# A helical minibinder against a phage gp6-like head-tail connector protein

The starting design was an 88-residue minibinder that laid its first, second and fourth helices against a phage gp6-like head-tail connector protein from Bacillota. All structures and binding outcomes described here were predicted, and none was measured.

Target sequence: MNNEEKKEKLKELVQNNEEISIDKYYSTLEEIGDYESNYKDYMTTAPINVDIELSRLSNSDYELCTALLTMLLREDYFSNGSFEERYSNGQIMPVIERMIELLY

Starting design: EEEEEEEEDDKSLTREQRRAFRKAKHAFWKKVMRDVRLVKKGKMSVAKALENLRKLLPILQKAAISPGQQIVVGISARRAKRKIKALQ

Computed backbone of the complex, before any changes:
Amino acid sequence: MNNEEKKEKLKELVQNNEEISIDKYYSTLEEIGDYESNYKDYMTTAPINVDIELSRLSNSDYELCTALLTMLLREDYFSNGSFEERYSNGQIMPVIERMIELLY
Amino acid sequence: EEEEEEEEDDKSLTREQRRAFRKAKHAFWKKVMRDVRLVKKGKMSVAKALENLRKLLPILQKAAISPGQQIVVGISARRAKRKIKALQ
């Protein structure tokens, strides 16, 4: 999938409204090939401190962003509701916006 | 340790297998949280919510086709039970 097609898929997530669908985030990442099963290899904290890792976003390349987004999805997999909480705290959309920015 | 074992299992599943279990887990949690809200509003007892949970768990268990997904069912069961009991 080329960068323009990836951007279009990611923009569908940004156009979202009040309710989010975590399954849409999963399916989007899987469809564009950016679900990072080895996301832990990108992390700098052990055990992973999600807030510290997210602080790296502003200087990240695309691959780190995919790892960060995957980390957030996996956090919710074990702790139901965490993804929605982080979305309402403004922690999800900046990752998506950075990914789109890096694909221009 | 459980999370590491589940993580290796997850890598061996197909997209479709992962998605199917995620949908079952979402449906499970929607029903649990609906009951949590009803208990908070005084419209359902904790005992009734725990009984409903007992009926929901076999459904989620049947959707788990791998050892890693079975681990997540156990985690979900413990977390849901704690969440309901905390409302007593």

The binder's acidic helix 1 faced target K40 and R74, while arginines on helix 2 met target D23 and E30. Binder F21, V72 and I75 rested on the target's aromatic pair, Y77 and F78. Each trial modified the working design, the best variant up to that point, and was compared with it.

## The charged surfaces and the loop at target N80

Trial 1 made E6Y/R22N. Binder E6 had paired with target R74 and contacted Y77 and F78, while R22 had bridged target D23 and E30 and lain against Y26. Predicted binding was greatly reduced. The variant could not be placed reliably on the target. Lost charge pairing was a plausible cause, though neither change was tested alone.

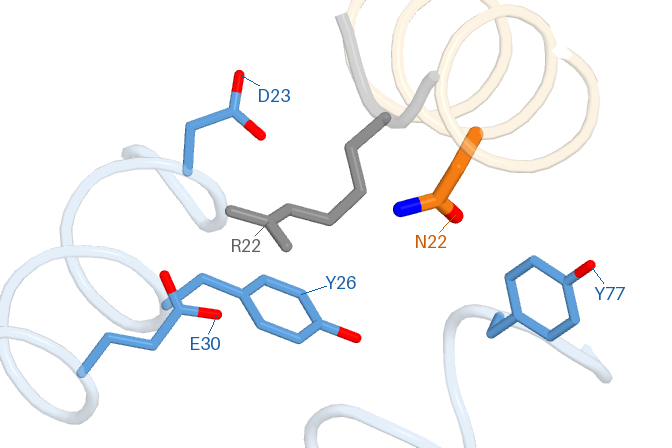
R22N beside target D23, Y26, E30 and Y77, with the old side chain gray, the new one orange and target residues blue. Only one of the repeated predictions is pictured each time, with dashes for its possible hydrogen bonds; only those that persist from model to model count as bonds in the text.

Trial 2, D10F/R15Y, replaced an aspartate salt-bridged to target R74 and an arginine resting on target E30. The pair sharply reduced predicted binding, leaving no dependable model of the complex. Aromatic rings may have been poor substitutes for complementary charges at one or both sites.

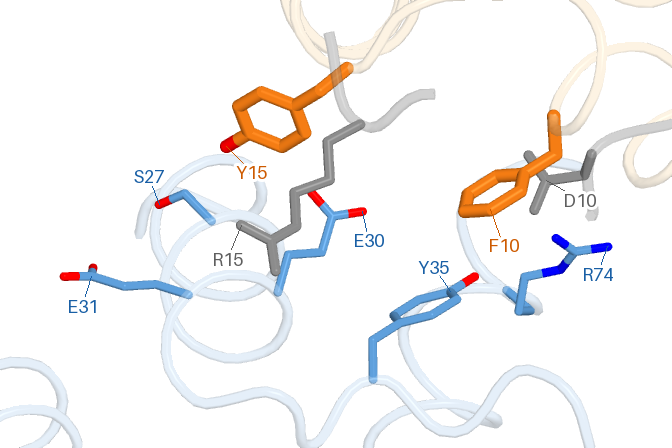
D10F and R15Y with target E30, Y35 and R74.

In trial 3, R22K/R79S altered the arginine spanning target D23, Y26 and E30, and another that touched target S79. Predicted binding fell steeply, and no trustworthy arrangement emerged. Lysine preserved the charge at position 22, so arginine's shape may have mattered, although the second change clouded that reading.

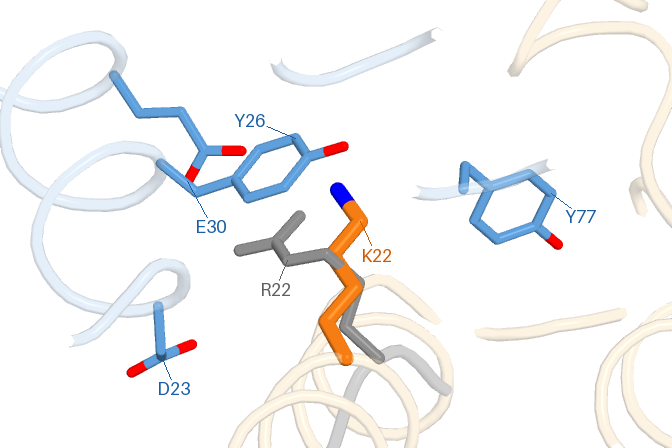
R22K with target D23, Y26, E30 and Y77.

Trial 4 introduced D10Y/R79Q, replacing the partners of target R74 and S79, respectively. Predicted binding was greatly improved, and both changes entered the working design. Binder Y10 only grazed target Y26, Y35 and R74, but Q79 hydrogen-bonded to target N80, including its backbone. Binder K25 and S76 also gained hydrogen bonds to N80, while R22 lost its bridge to target E30. Replacing the long arginine may have let the binder settle against this loop, though the two changes were not separated.

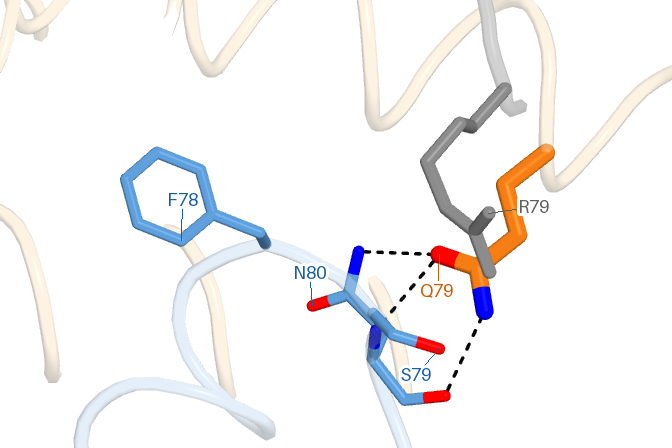
R79Q with target F78, S79 and N80.

## The surroundings of target R74 and F78

Trial 5, Y10D/H26R, reverted the loosely touching tyrosine and replaced a helix 2 histidine that had no lasting target contact. Predicted binding improved, and both changes were kept. Binder D10 regained its salt bridge to target R74, and R26 formed one with target D23. Better charge matching probably helped, but the two bridges need not have contributed equally.

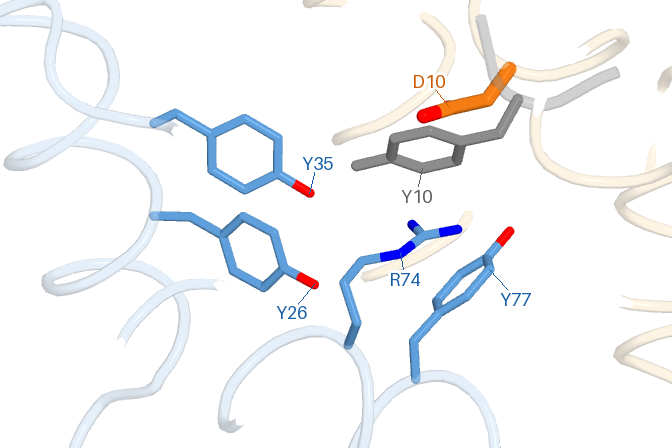
Y10D with target Y26, Y35, R74 and Y77.

Trial 6 made E1S/E6A. Binder E1 had no regular partner, whereas E6 engaged target R74, Y77 and F78. The result was improved predicted binding, and the variant became the working design. Binder S1 remained free and A6 rested on F78. Neighboring E7 left target K40 to pair with R74 and hydrogen-bond to Y39. A small residue at position 6 may have made room for this switch, although a contribution from E1S could not be excluded.

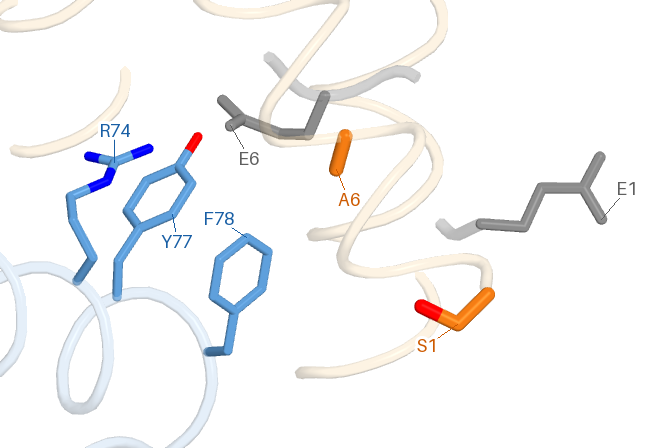
E1S and E6A, shown with target R74, Y77 and F78.

Trial 7 shortened two helix 4 residues with I75V/Q79A. The isoleucine had brushed target F78, and the glutamine by now hydrogen-bonded to that residue's backbone. Predicted binding was essentially unchanged, so the working design stood. Binder V75 still brushed F78 and A79 had no steady partner, suggesting that the glutamine's bond was dispensable.

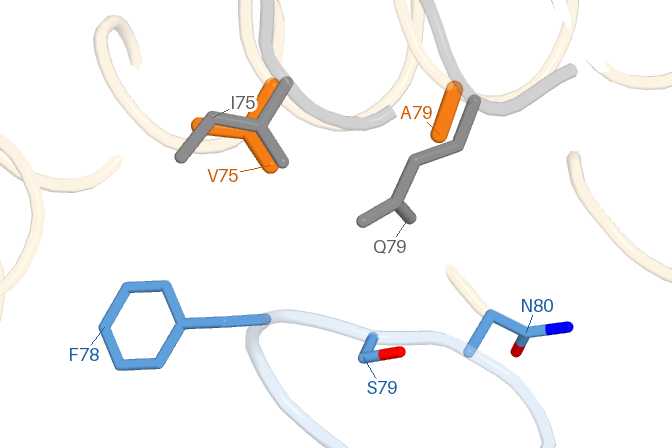
I75V and Q79A with target F78, S79 and N80.

In trial 8, E3V/R19N replaced a glutamate lying against target F78 and an arginine in faint contact with target E30. Predicted binding stayed about level, and neither change was kept. Both new residues made similar contacts, so neither charge appeared essential.

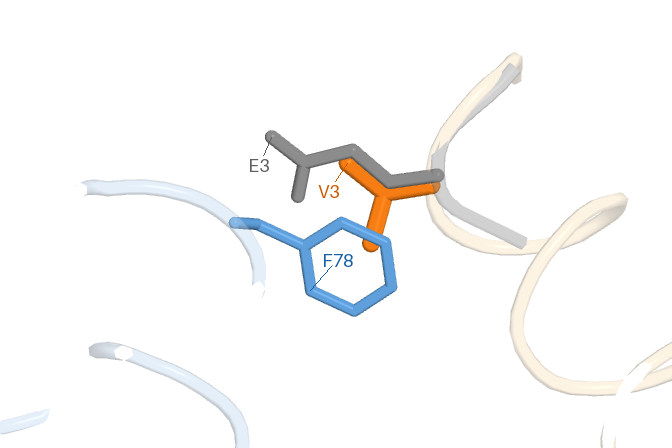
E3V beside target F78.

## Helix 2 and its neighbors

Trial 9, R15P/R26K, changed the arginines bridged to target E30 and D23, respectively. It made little difference to predicted binding and was set aside. Binder K26 maintained its bridge, while P15 scarcely reached E30. Proline was perhaps tolerated because it lay near the start of helix 2, where its missing backbone hydrogen costs less.

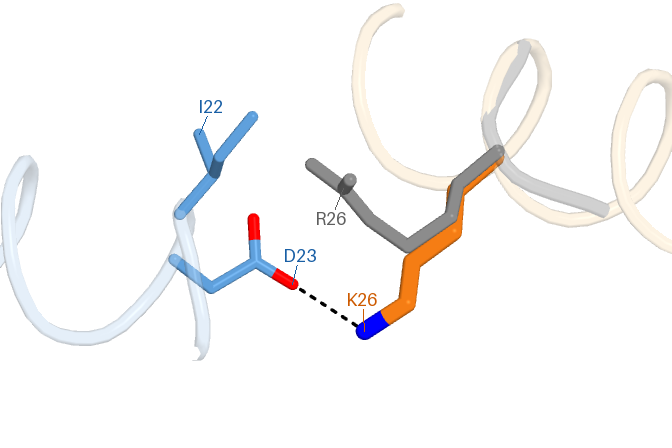
R26K with target I22 and D23.

Trial 10 combined R22K/V72T. Binder R22 now lay against target Y26 and Y77, close to the like-charged R74, and V72 rested on target Y77 and F78. Predicted binding was greatly reduced. The binder sat differently, with neither new residue holding a stable contact. Lysine lacks arginine's flat guanidinium group and threonine is more polar than valine, so either could have spoiled the fit against the rings.

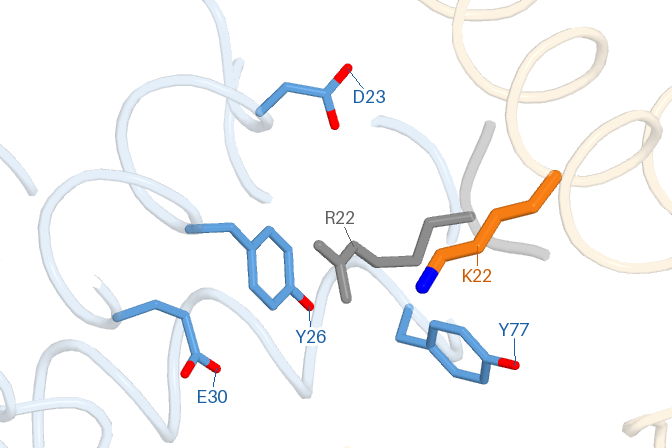
R22K shown with target D23, Y26, E30 and Y77.

Trial 11 made E7F/W29H. Binder E7 had engaged target Y39, R74 and F78, and W29 had leaned on target N80. Predicted binding was reduced. Binder F7 touched target S37 and R74 without the former hydrogen bond or salt bridge, while H29 contacted target N80 and G81. Losing those polar bonds or the larger tryptophan ring probably outweighed gains elsewhere, including a bridge from binder K30 to target E19.

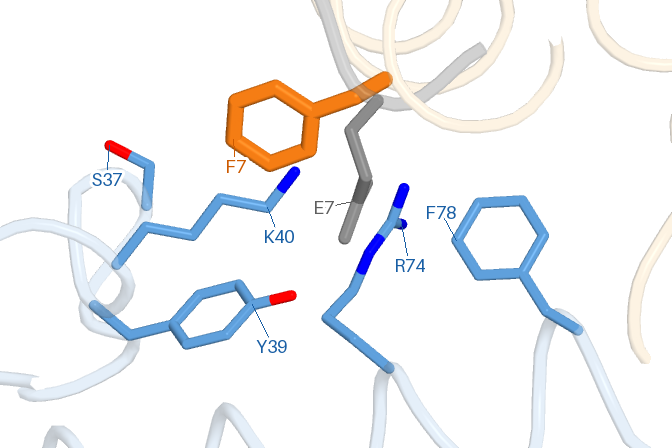
E7F with target S37, Y39, R74 and F78.

In trial 12, R15K/K81L altered the arginine paired with target E30 and a helix 4 lysine lacking a regular partner. Predicted binding held roughly steady, and the working design was retained. Binder K15 only skimmed E30 and L81 stayed free, again suggesting that this salt bridge added little.

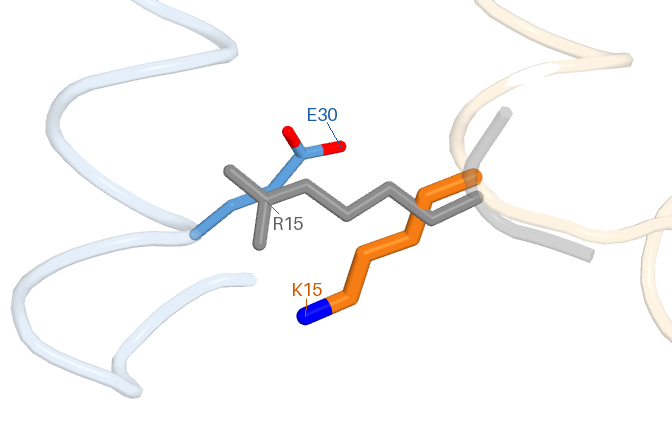
R15K beside target E30.

Trial 13, R26H/A27E, replaced the arginine bridged to target D23 and an adjacent alanine with no persistent contact. Predicted binding was about the same, and the changes were not adopted. Neither new residue engaged the target steadily. Binder K25 gained hydrogen bonds to target N80 and the D76 backbone, which may have offset the lost bridge.

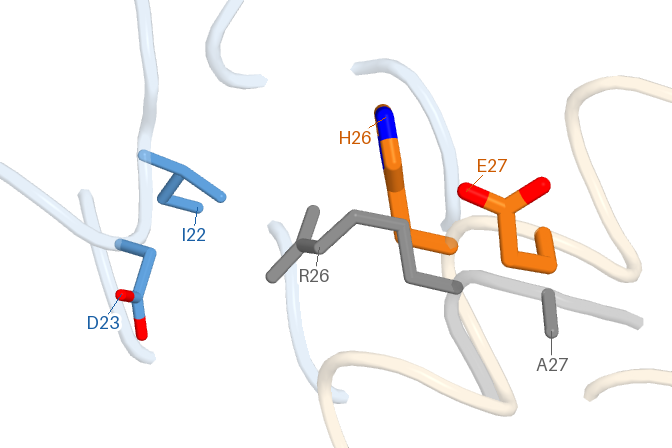
R26H and A27E with target I22 and D23.

## The acidic face of helix 1

Trial 14 made E3D/I75M at two positions touching target F78, the second only lightly. This left predicted binding effectively unchanged and the working design in place. Both new side chains lay against F78, suggesting that the ring accepted varied neighbors here without rewarding closer contact.

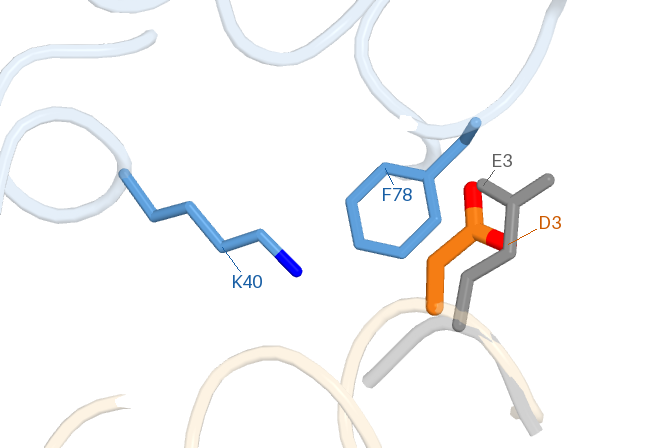
E3D with target K40 and F78.

In trial 15, E4R/D10P replaced a glutamate grazing target K40 and the aspartate paired with target R74. A large reduction in predicted binding followed, and the complex was too uncertain to yield contacts. Proline may have distorted helix 1 as well as removing the bridge, and the new arginine may have repelled K40.

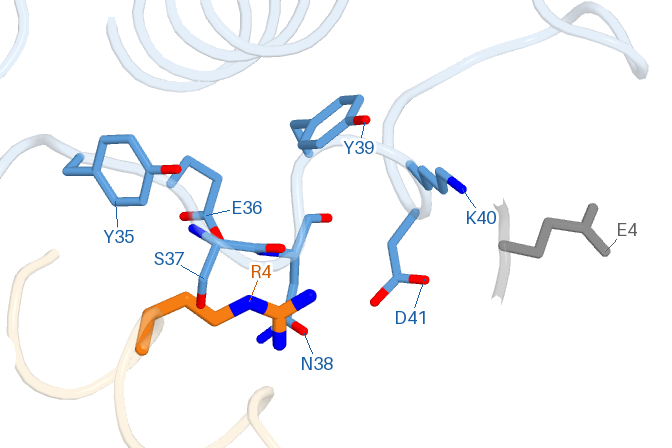
E4R, with the variant overlaid on the earlier design's pose, alongside target residues Y35 through D41.

Trial 16, E4A/R26H, changed the same glutamate near target K40 and the arginine paired with target D23. Predicted binding was little altered, and neither change was carried forward. Binder A4 still grazed K40, H26 had no steady partner, and K25 again bonded to target D76 and N80. Neither original charge seemed necessary.

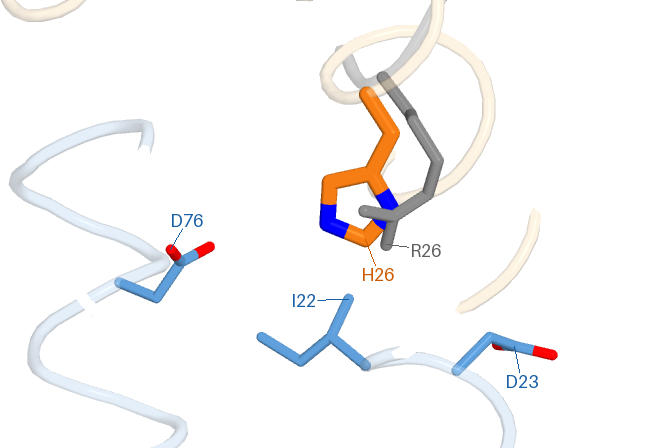
R26H with target I22, D23 and D76.

Trial 17 made E7S/R22K, replacing the glutamate bonded to target Y39 and R74 and the arginine lying on target Y26 and Y77. Predicted binding was severely reduced, with no reliable placement of the binder. Either loss could have been responsible. Every variant carrying R22K fared badly, which implicated that change without isolating it.

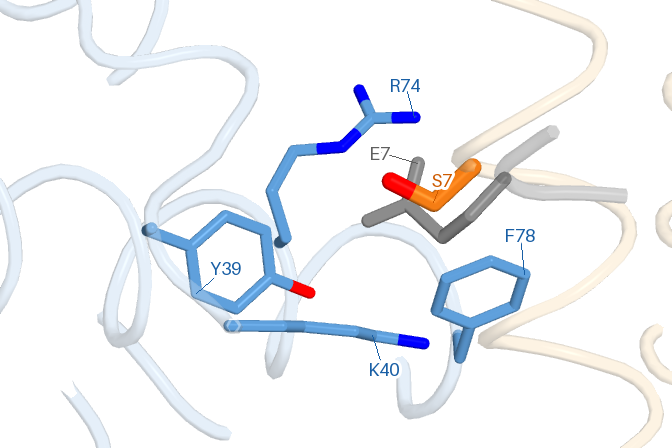
E7S, with the variant superimposed on the earlier design's pose, alongside target Y39, K40, R74 and F78.

## The interface as a whole

The best design came from trial 6, with predicted binding greatly improved over the start. It carried E1S/E6A/H26R/R79Q, position 10 having returned to aspartate.

Final design: SEEEEAEEDDKSLTREQRRAFRKAKRAFWKKVMRDVRLVKKGKMSVAKALENLRKLLPILQKAAISPGQQIVVGISARQAKRKIKALQ

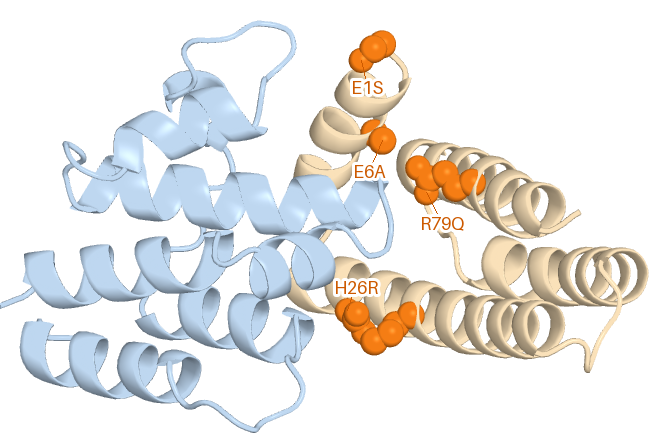
The final complex, with the target pale blue, the binder pale orange and side chains that differ from the start as orange spheres.

The predictions favored a binder that covered target Y77 and F78 and offered acidic partners to target R74. On helix 1, that meant a small residue at position 6, glutamate at 7 and aspartate at 10. Binder F21, R22, K25 and a nonpolar V72 surrounded Y77, while W29 met target N80. At binder position 79, neutral glutamine or alanine served about equally, and positions 3, 15, 19, 26 and 75 tolerated some variety.

The predictions disfavored variants that replaced binder R22, even with lysine, or removed the acid at position 7. Proline at 10, arginine at 4, histidine at 29 and threonine at 72 were also suspect, as were E6Y and D10F/R15Y, although each change was seen only as part of a pair.